# Editing an antibody Fv against a NUDIX domain-containing protein

The target is a NUDIX domain-containing protein from Hyphomicrobiales.

Target sequence: MSSPSPRPRLGVSVVIRRDEMVLLVQRGKPPYLGLWAFPGGGVEYGEALAVAAAREVREETGLTVDIGAVIDHAEILPGHESAGVGGHYVLVVFAARPTGGDLAAGDDAADARWFSAADLRSLEMTRDTNRILADLGMR

Starting Fv, with heavy (HC) and light (LC) chains each numbered sequentially: VH: QVQLVESGGGVVQPGGSLRLSCAASGFTFSKYDMHWVRQVPGKGLEWVAIILDDGDDTYYADSVQGRFTISRDNSKKTLFLRMNSLRAEDTAVYYCAKHEKKLLGADYWGQGTLVTVSS VL: DIQMTQSPSTLSASVGDRVTITCRASQGVGTVLAWYQQKPGKAPKLLIYKASNLHSGVPSRFSGSGSGTEFTLTITSLQPEDFATYYCQQILELFTFGQGTKVEIK

Modelled complex:
């Protein structure tokens, strides 16, 4: 009996805005270690997408949020990334509004910060984070 | 208080195999990603591999991909490196190191264990 | 792969000197760069993280600066215990070390 074929991993990312700033986390582990990206992570079996989004934001940033609409998606294909990571990921991207909590980087993040559009110009971020921010008029 | 102690180094023939161990103490081992880094005597540092805290996600330098396997046993607080198809250029001191996510760096290192690949 | 090039390879200086070591990345790494100190026969020690932050217990005479592709480690008043080899490391795309800079005390 052969091993099962690998499958794409499902995840969520959350665009959280306050005033003219957006919340990003610095990734603490591969893939894209050290790059800035939207908070997010894997969807657990039996977990609704919006529930996963709120959970990941709380785990990574300490914030509570109202999850809004799906505004985009991202596909990360194996072997196409400069970070040397061969994973396959599909991310559903939500908009959200902060409702509480104190910002603190969670266990899997190296940092978490609010960024203005000016701050973003020199920031090393994932390709999809950069694209989504450009589509939102912040790049 | 953090200690990392490598063992299992020695002399081995080309094409042979060897398994290194790294015993960890003084921190919650299962919380941290772990590296192997090597250094040819008198030369610079070369990263070899990382294993994430869950034990499932691993990444390797191109020079060792397919020949080396990093693994861990969180219950025994031990990191491993199984080295197969060894070559002369694998001769080095091998260090284990603790990855600190908040710093994006290896904050604690072991003393190293020497692996010599020669006829 | 992102390659890291350090200069100089060897540097001789006297106690009290200001010493500067340079590290250049083949591609931009933002501030995702670490510096390590290694004394002969010992394991490396983390010195600077995220380009400019001193690790716990590192004397204030050490400083790091730079972003993107160019980084500098500075020792403002060299002490006898600073005799060592220094390595930069990028961690943005896996983990690549520079070739090292040996600092020799005259």

Nothing here is measured: all structures and binding effects are computational predictions.

## HC Leu104Glu

Let's talk about HC Leu104Glu. It is predicted to hurt binding. In CDR-H3, the leucine rests against target Gln26, Gly34 and Ala110, while the glutamate candidate has no reliable pose. Burying a charge in this snug spot is probably costly.

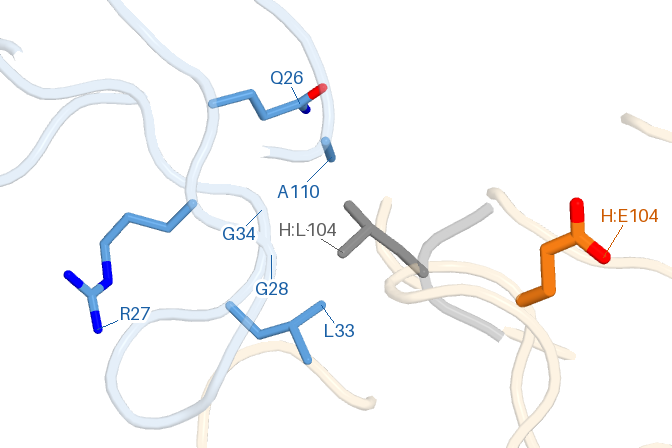
HC Leu104Glu near target Gln26, Gly34 and Ala110, with the old side chain gray, the new one orange and target residues blue. Only one of the repeated predictions is pictured each time, with dashes for its possible hydrogen bonds; the text goes by what most predictions agree on, which may be fewer bonds.

## HC Lys102Met

When you put HC Lys102Met into the binder, predicted affinity falls. This CDR-H3 lysine hydrogen-bonds to the target backbone at Gly106 and Ala109 and touches Ala110. The candidate cannot be placed with confidence, plausibly because methionine keeps the reach but lacks the donor group.

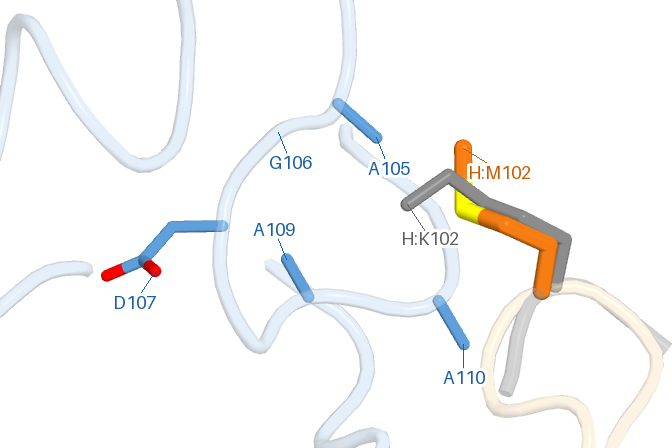
HC Lys102Met beside target Gly106, Ala109 and Ala110.

## HC Lys101Asn + LC Gly30Ala

HC Lys101Asn + LC Gly30Ala is a predicted loss for binding. HC Lys101 lies against target Gly28 and the like-charged Lys29 and forms a salt bridge with Asp108. LC Gly30, in CDR-L1, only grazes target Glu124. The new pose is uncertain, and either edit could be responsible.

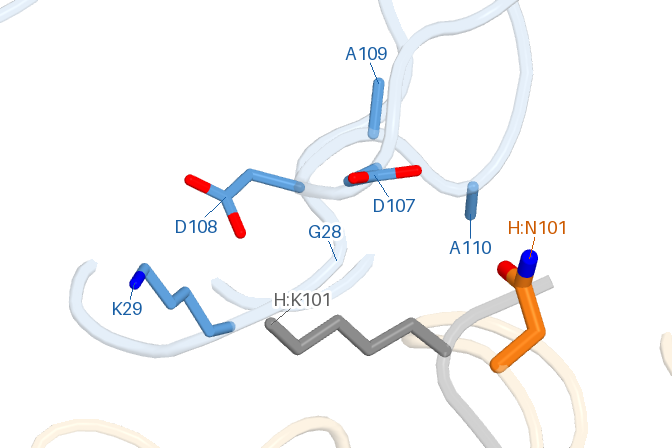
HC Lys101Asn laid onto the template's pose, near target Gly28, Lys29 and Asp108.

## HC Leu52Trp

Next is HC Leu52Trp, which is expected to weaken binding. The CDR-H2 leucine makes a nonpolar contact with target Pro30. No dependable pose emerges with tryptophan, whose indole may be too bulky here.

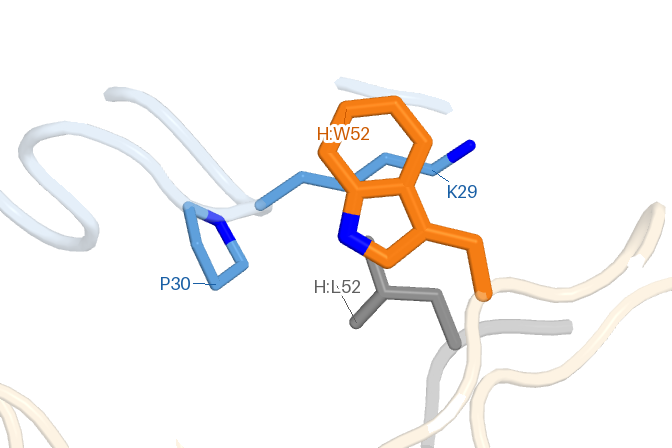
HC Leu52Trp beside target Lys29 and Pro30.

## HC Lys101Ser

With HC Lys101Ser in the binder, predicted affinity rises. Serine gives up the salt bridge to target Asp108 but still touches it, and hydrogen-bonds to the Gly28 backbone. HC Asp33 gains a salt bridge with target Lys29 and HC Ile50 reaches Pro30, although HC Lys102 lets go of Ala109 and Ala110.

My reading is that a small hydroxyl suits this backbone while relieving repulsion with Lys29. The asparagine candidate also removed the charge, but it had a larger side chain and a second edit. Ser101 goes into the template.

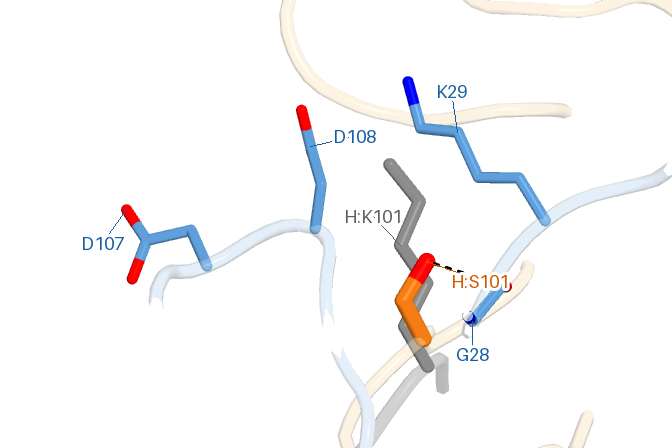
HC Lys101Ser among target Gly28, Lys29 and Asp108.

## HC Leu104Met

HC Leu104Met is a large predicted loss on this template. The leucine now nestles among target Gly28, Leu33, Gly34 and Ala110. Methionine is similarly hydrophobic, yet it yields no trustworthy pose, and the contacts don't explain why.

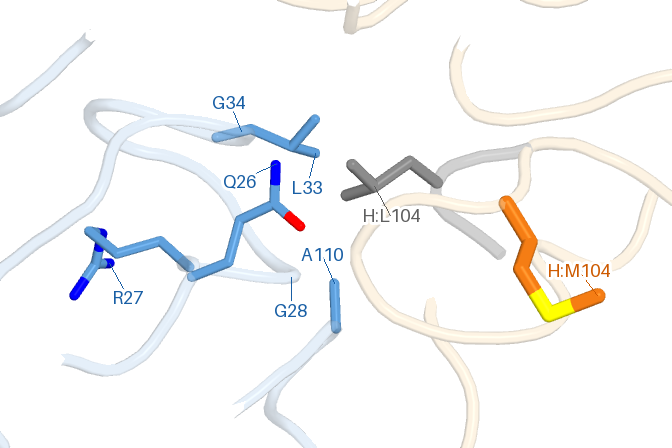
HC Leu104Met laid onto the template's pose, near target Gly28, Leu33, Gly34 and Ala110.

## HC Leu104Ile

Consider HC Leu104Ile. It lowers predicted binding and leaves the pose unresolved. Isoleucine branches closer to the backbone than leucine, which may fit poorly against target Gly28, Leu33, Gly34 and Ala110.

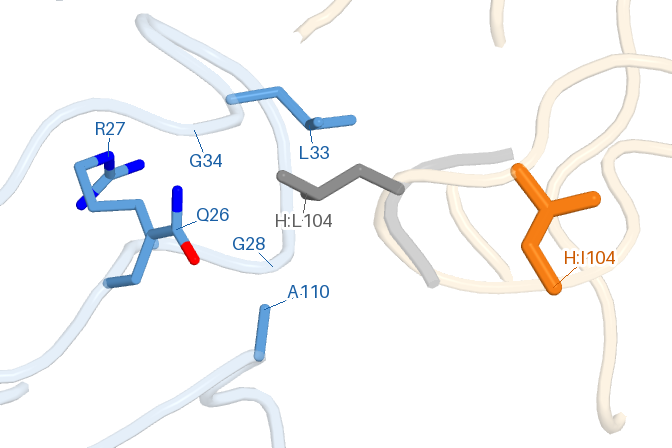
HC Leu104Ile near target Gly28, Leu33, Gly34 and Ala110.

## HC Leu104Thr + LC Phe95Ala

When you introduce HC Leu104Thr + LC Phe95Ala, computed affinity falls sharply. Both original residues touch target Leu33, the phenylalanine from CDR-L3. Shrinking both probably strips away its nonpolar cover, but there is no reliable pose to check, and the two effects can't be separated.

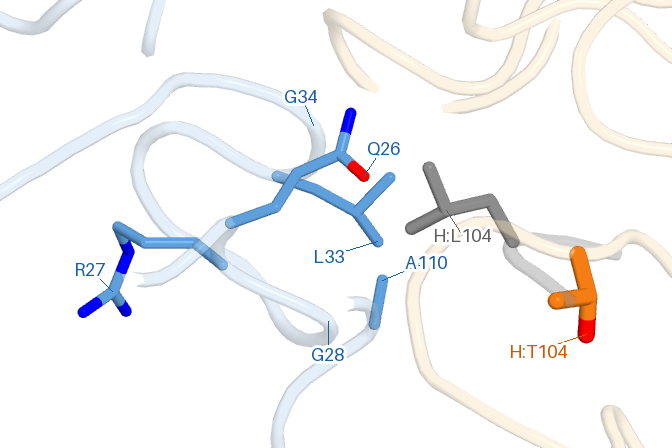
HC Leu104Thr laid onto the template's pose, near target Gly28, Leu33, Gly34 and Ala110.

## HC Asp54Glu + LC Ile91Leu

HC Asp54Glu + LC Ile91Leu is a predicted gain. Neither acid at HC 54 in CDR-H2 holds a steady target contact, and LC Leu91 in CDR-L3 only brushes target Leu33, where isoleucine sat more firmly.

The gains appear elsewhere: HC Asp56 forms a salt bridge with target Arg9, HC Asp57 hydrogen-bonds to Tyr89, and HC Lys102 meets Asp107. HC Leu104 loses target Gly34. The benefit may therefore be indirect, and neither edit can take sole credit. Both join the template.

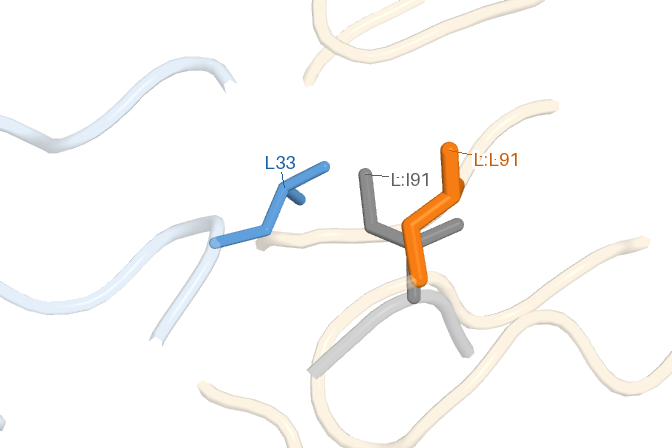
LC Ile91Leu beside target Leu33.

## LC Glu93Arg + LC Leu94Gly

Let's talk about LC Glu93Arg + LC Leu94Gly. Together they help predicted binding. Neither CDR-L3 position has a persistent target contact in the template or this candidate, though HC Leu104 regains target Gly34. Altered charge or loop flexibility could matter, but the contacts don't settle it. Both edits carry forward.

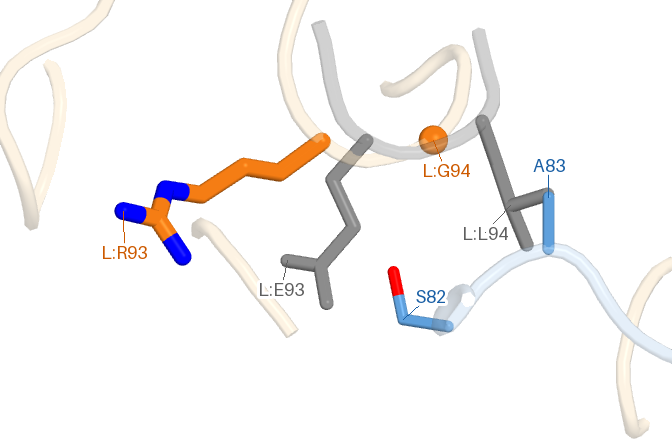
LC Glu93Arg + LC Leu94Gly with target Ser82 and Ala83.

## HC Asp33Gly + LC Val32Tyr

Put HC Asp33Gly + LC Val32Tyr into the binder and predicted affinity drops steeply. Glycine in CDR-H1 cannot keep the salt bridge to target Lys29, and tyrosine in CDR-L1 may crowd target Gly34, where valine fitted. The candidate has no convincing pose, and either edit or both could be the cause.

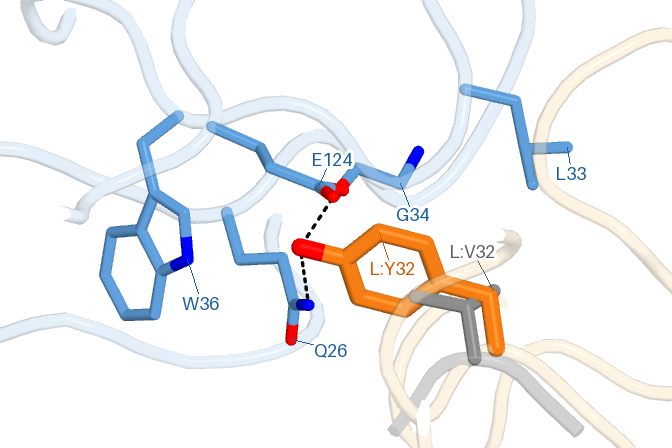
LC Val32Tyr near target Leu33, Gly34 and Trp36.

## HC Asp33Tyr

HC Asp33Tyr is a loss for modelled binding. Tyrosine still leans on target Lys29 and adds a hydrogen bond to Asp108, while HC Leu104 picks up Gln26. However, the salt bridges to Lys29 from both HC Asp33 and HC Asp53 disappear. HC Ile50 also loses target Pro30, and HC Lys102 loses its hydrogen bond to Gly106. This suggests that charge pairing with Lys29 is worth more than the ring's contacts.

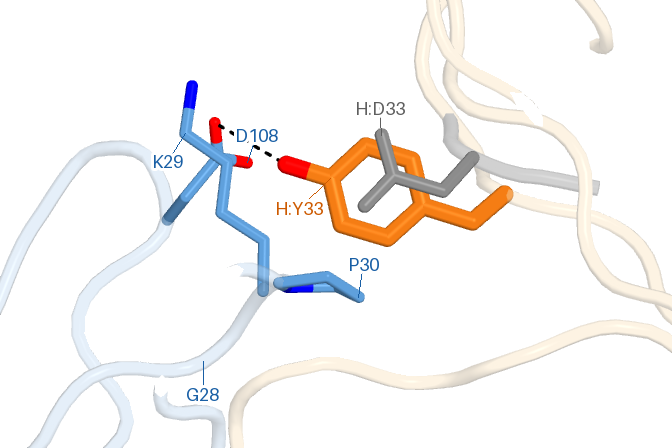
HC Asp33Tyr near target Lys29, Pro30 and Asp108.

## HC Tyr59Phe + LC Leu91Tyr

Now take HC Tyr59Phe + LC Leu91Tyr, which is predicted to hurt binding. In CDR-H2, phenylalanine keeps target Pro30 and Gly86 and trades Ala83 for Val85. LC Tyr91 makes fuller contact with target Leu33, but LC Lys50 in CDR-L2 stops resting against Ala110. The missing hydroxyl or the added bulk could be the cost; these contacts don't say which.

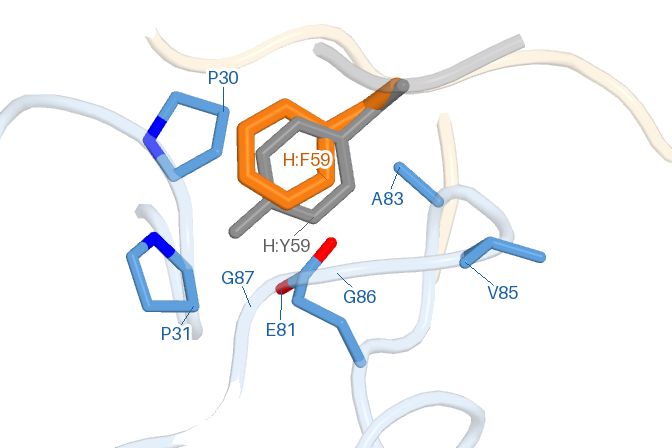
HC Tyr59Phe near target Pro30, Ala83, Val85 and Gly86.

## HC Leu104Met on the current template

When you put HC Leu104Met into this template, predicted affinity rises. Methionine keeps target Gly28, Leu33 and Ala110 and exchanges Gly34 for Gln26. HC Lys102 now lies against target Gly106 but loses its backbone hydrogen bonds to Ala105 and Gly106.

The same edit fared far worse before the template acquired its changes at HC 54 and LC 91, 93 and 94. Perhaps those let a flexible side chain settle here, so the benefit seems to depend on context. Met104 is kept.

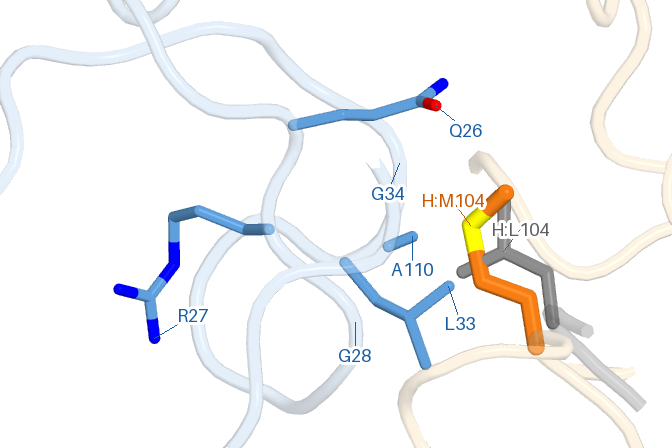
HC Leu104Met among target Gln26, Gly28, Leu33 and Ala110.

## HC Met104Thr + LC Phe95Trp

HC Met104Thr + LC Phe95Trp is a large predicted loss. Threonine retains none of methionine's steady contacts, while tryptophan holds target Leu33 and adds Pro30. HC Lys102 shifts to hydrogen-bond with the target backbone at Gly106 and Ala109, but HC Ser101 loses its bond to Gly28 and HC Asp33 eases off Lys29. Threonine looks too short, although it is never tested alone.

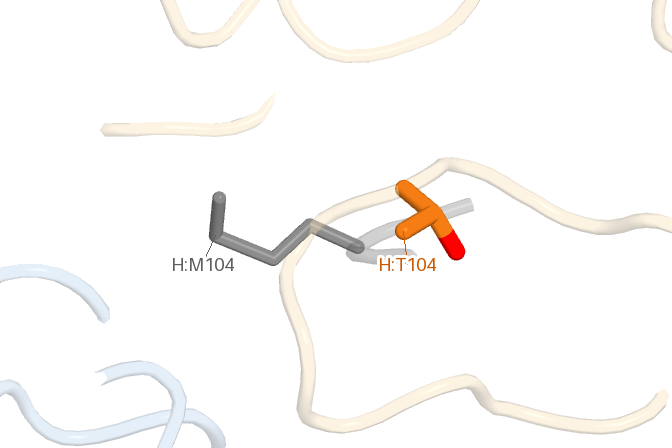
HC Met104Thr, with the old binder laid onto the new pose and no target residue close enough to draw.

## What this target wants from a binder

The best design carries HC Asp54Glu + Lys101Ser + Leu104Met and LC Ile91Leu + Glu93Arg + Leu94Gly. It is predicted to bind far better than the start, with a confidently modelled interface.

Final sequence: VH: QVQLVESGGGVVQPGGSLRLSCAASGFTFSKYDMHWVRQVPGKGLEWVAIILDEGDDTYYADSVQGRFTISRDNSKKTLFLRMNSLRAEDTAVYYCAKHESKLMGADYWGQGTLVTVSS VL: DIQMTQSPSTLSASVGDRVTITCRASQGVGTVLAWYQQKPGKAPKLLIYKASNLHSGVPSRFSGSGSGTEFTLTITSLQPEDFATYYCQQLLRGFTFGQGTKVEIK

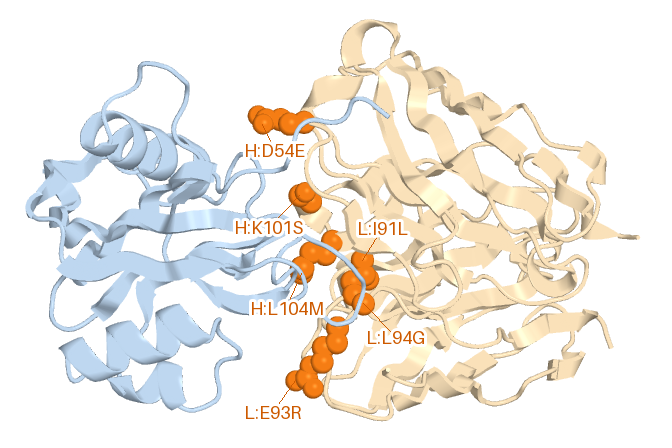
The final complex, with the target pale blue, the binder pale orange and the changed side chains as orange spheres.

The predictions favor acids facing the target's basic residues: HC Asp33 and Asp53 at Lys29, and HC Glu54, Asp56 and Asp57 at Arg9. LC Arg93 pairs with target Glu124. The Glu54 and Arg93 bridges appear in the final model but were not steady when those edits arrived.

In CDR-H3, they favor a small hydroxyl at HC 101 for the target's Gly28 backbone and lysine at HC 102 beside Gly106 and Asp107. HC 104 needs a hydrophobic side chain near target Leu33 and Ala110: leucine or, in the final context, methionine. HC Ile50, Leu52 and Tyr59 cover target Pro30, while LC Val32, Leu92 and Phe95 line the stretch from Leu33 to Leu35.

The predictions argue against glutamate or beta-branched residues at HC 104, tryptophan at HC 52, methionine at HC 102, and giving up the acid at HC 33. Larger aromatics at LC 32, 91 and 95 also look unpromising, though each was tried only alongside another edit.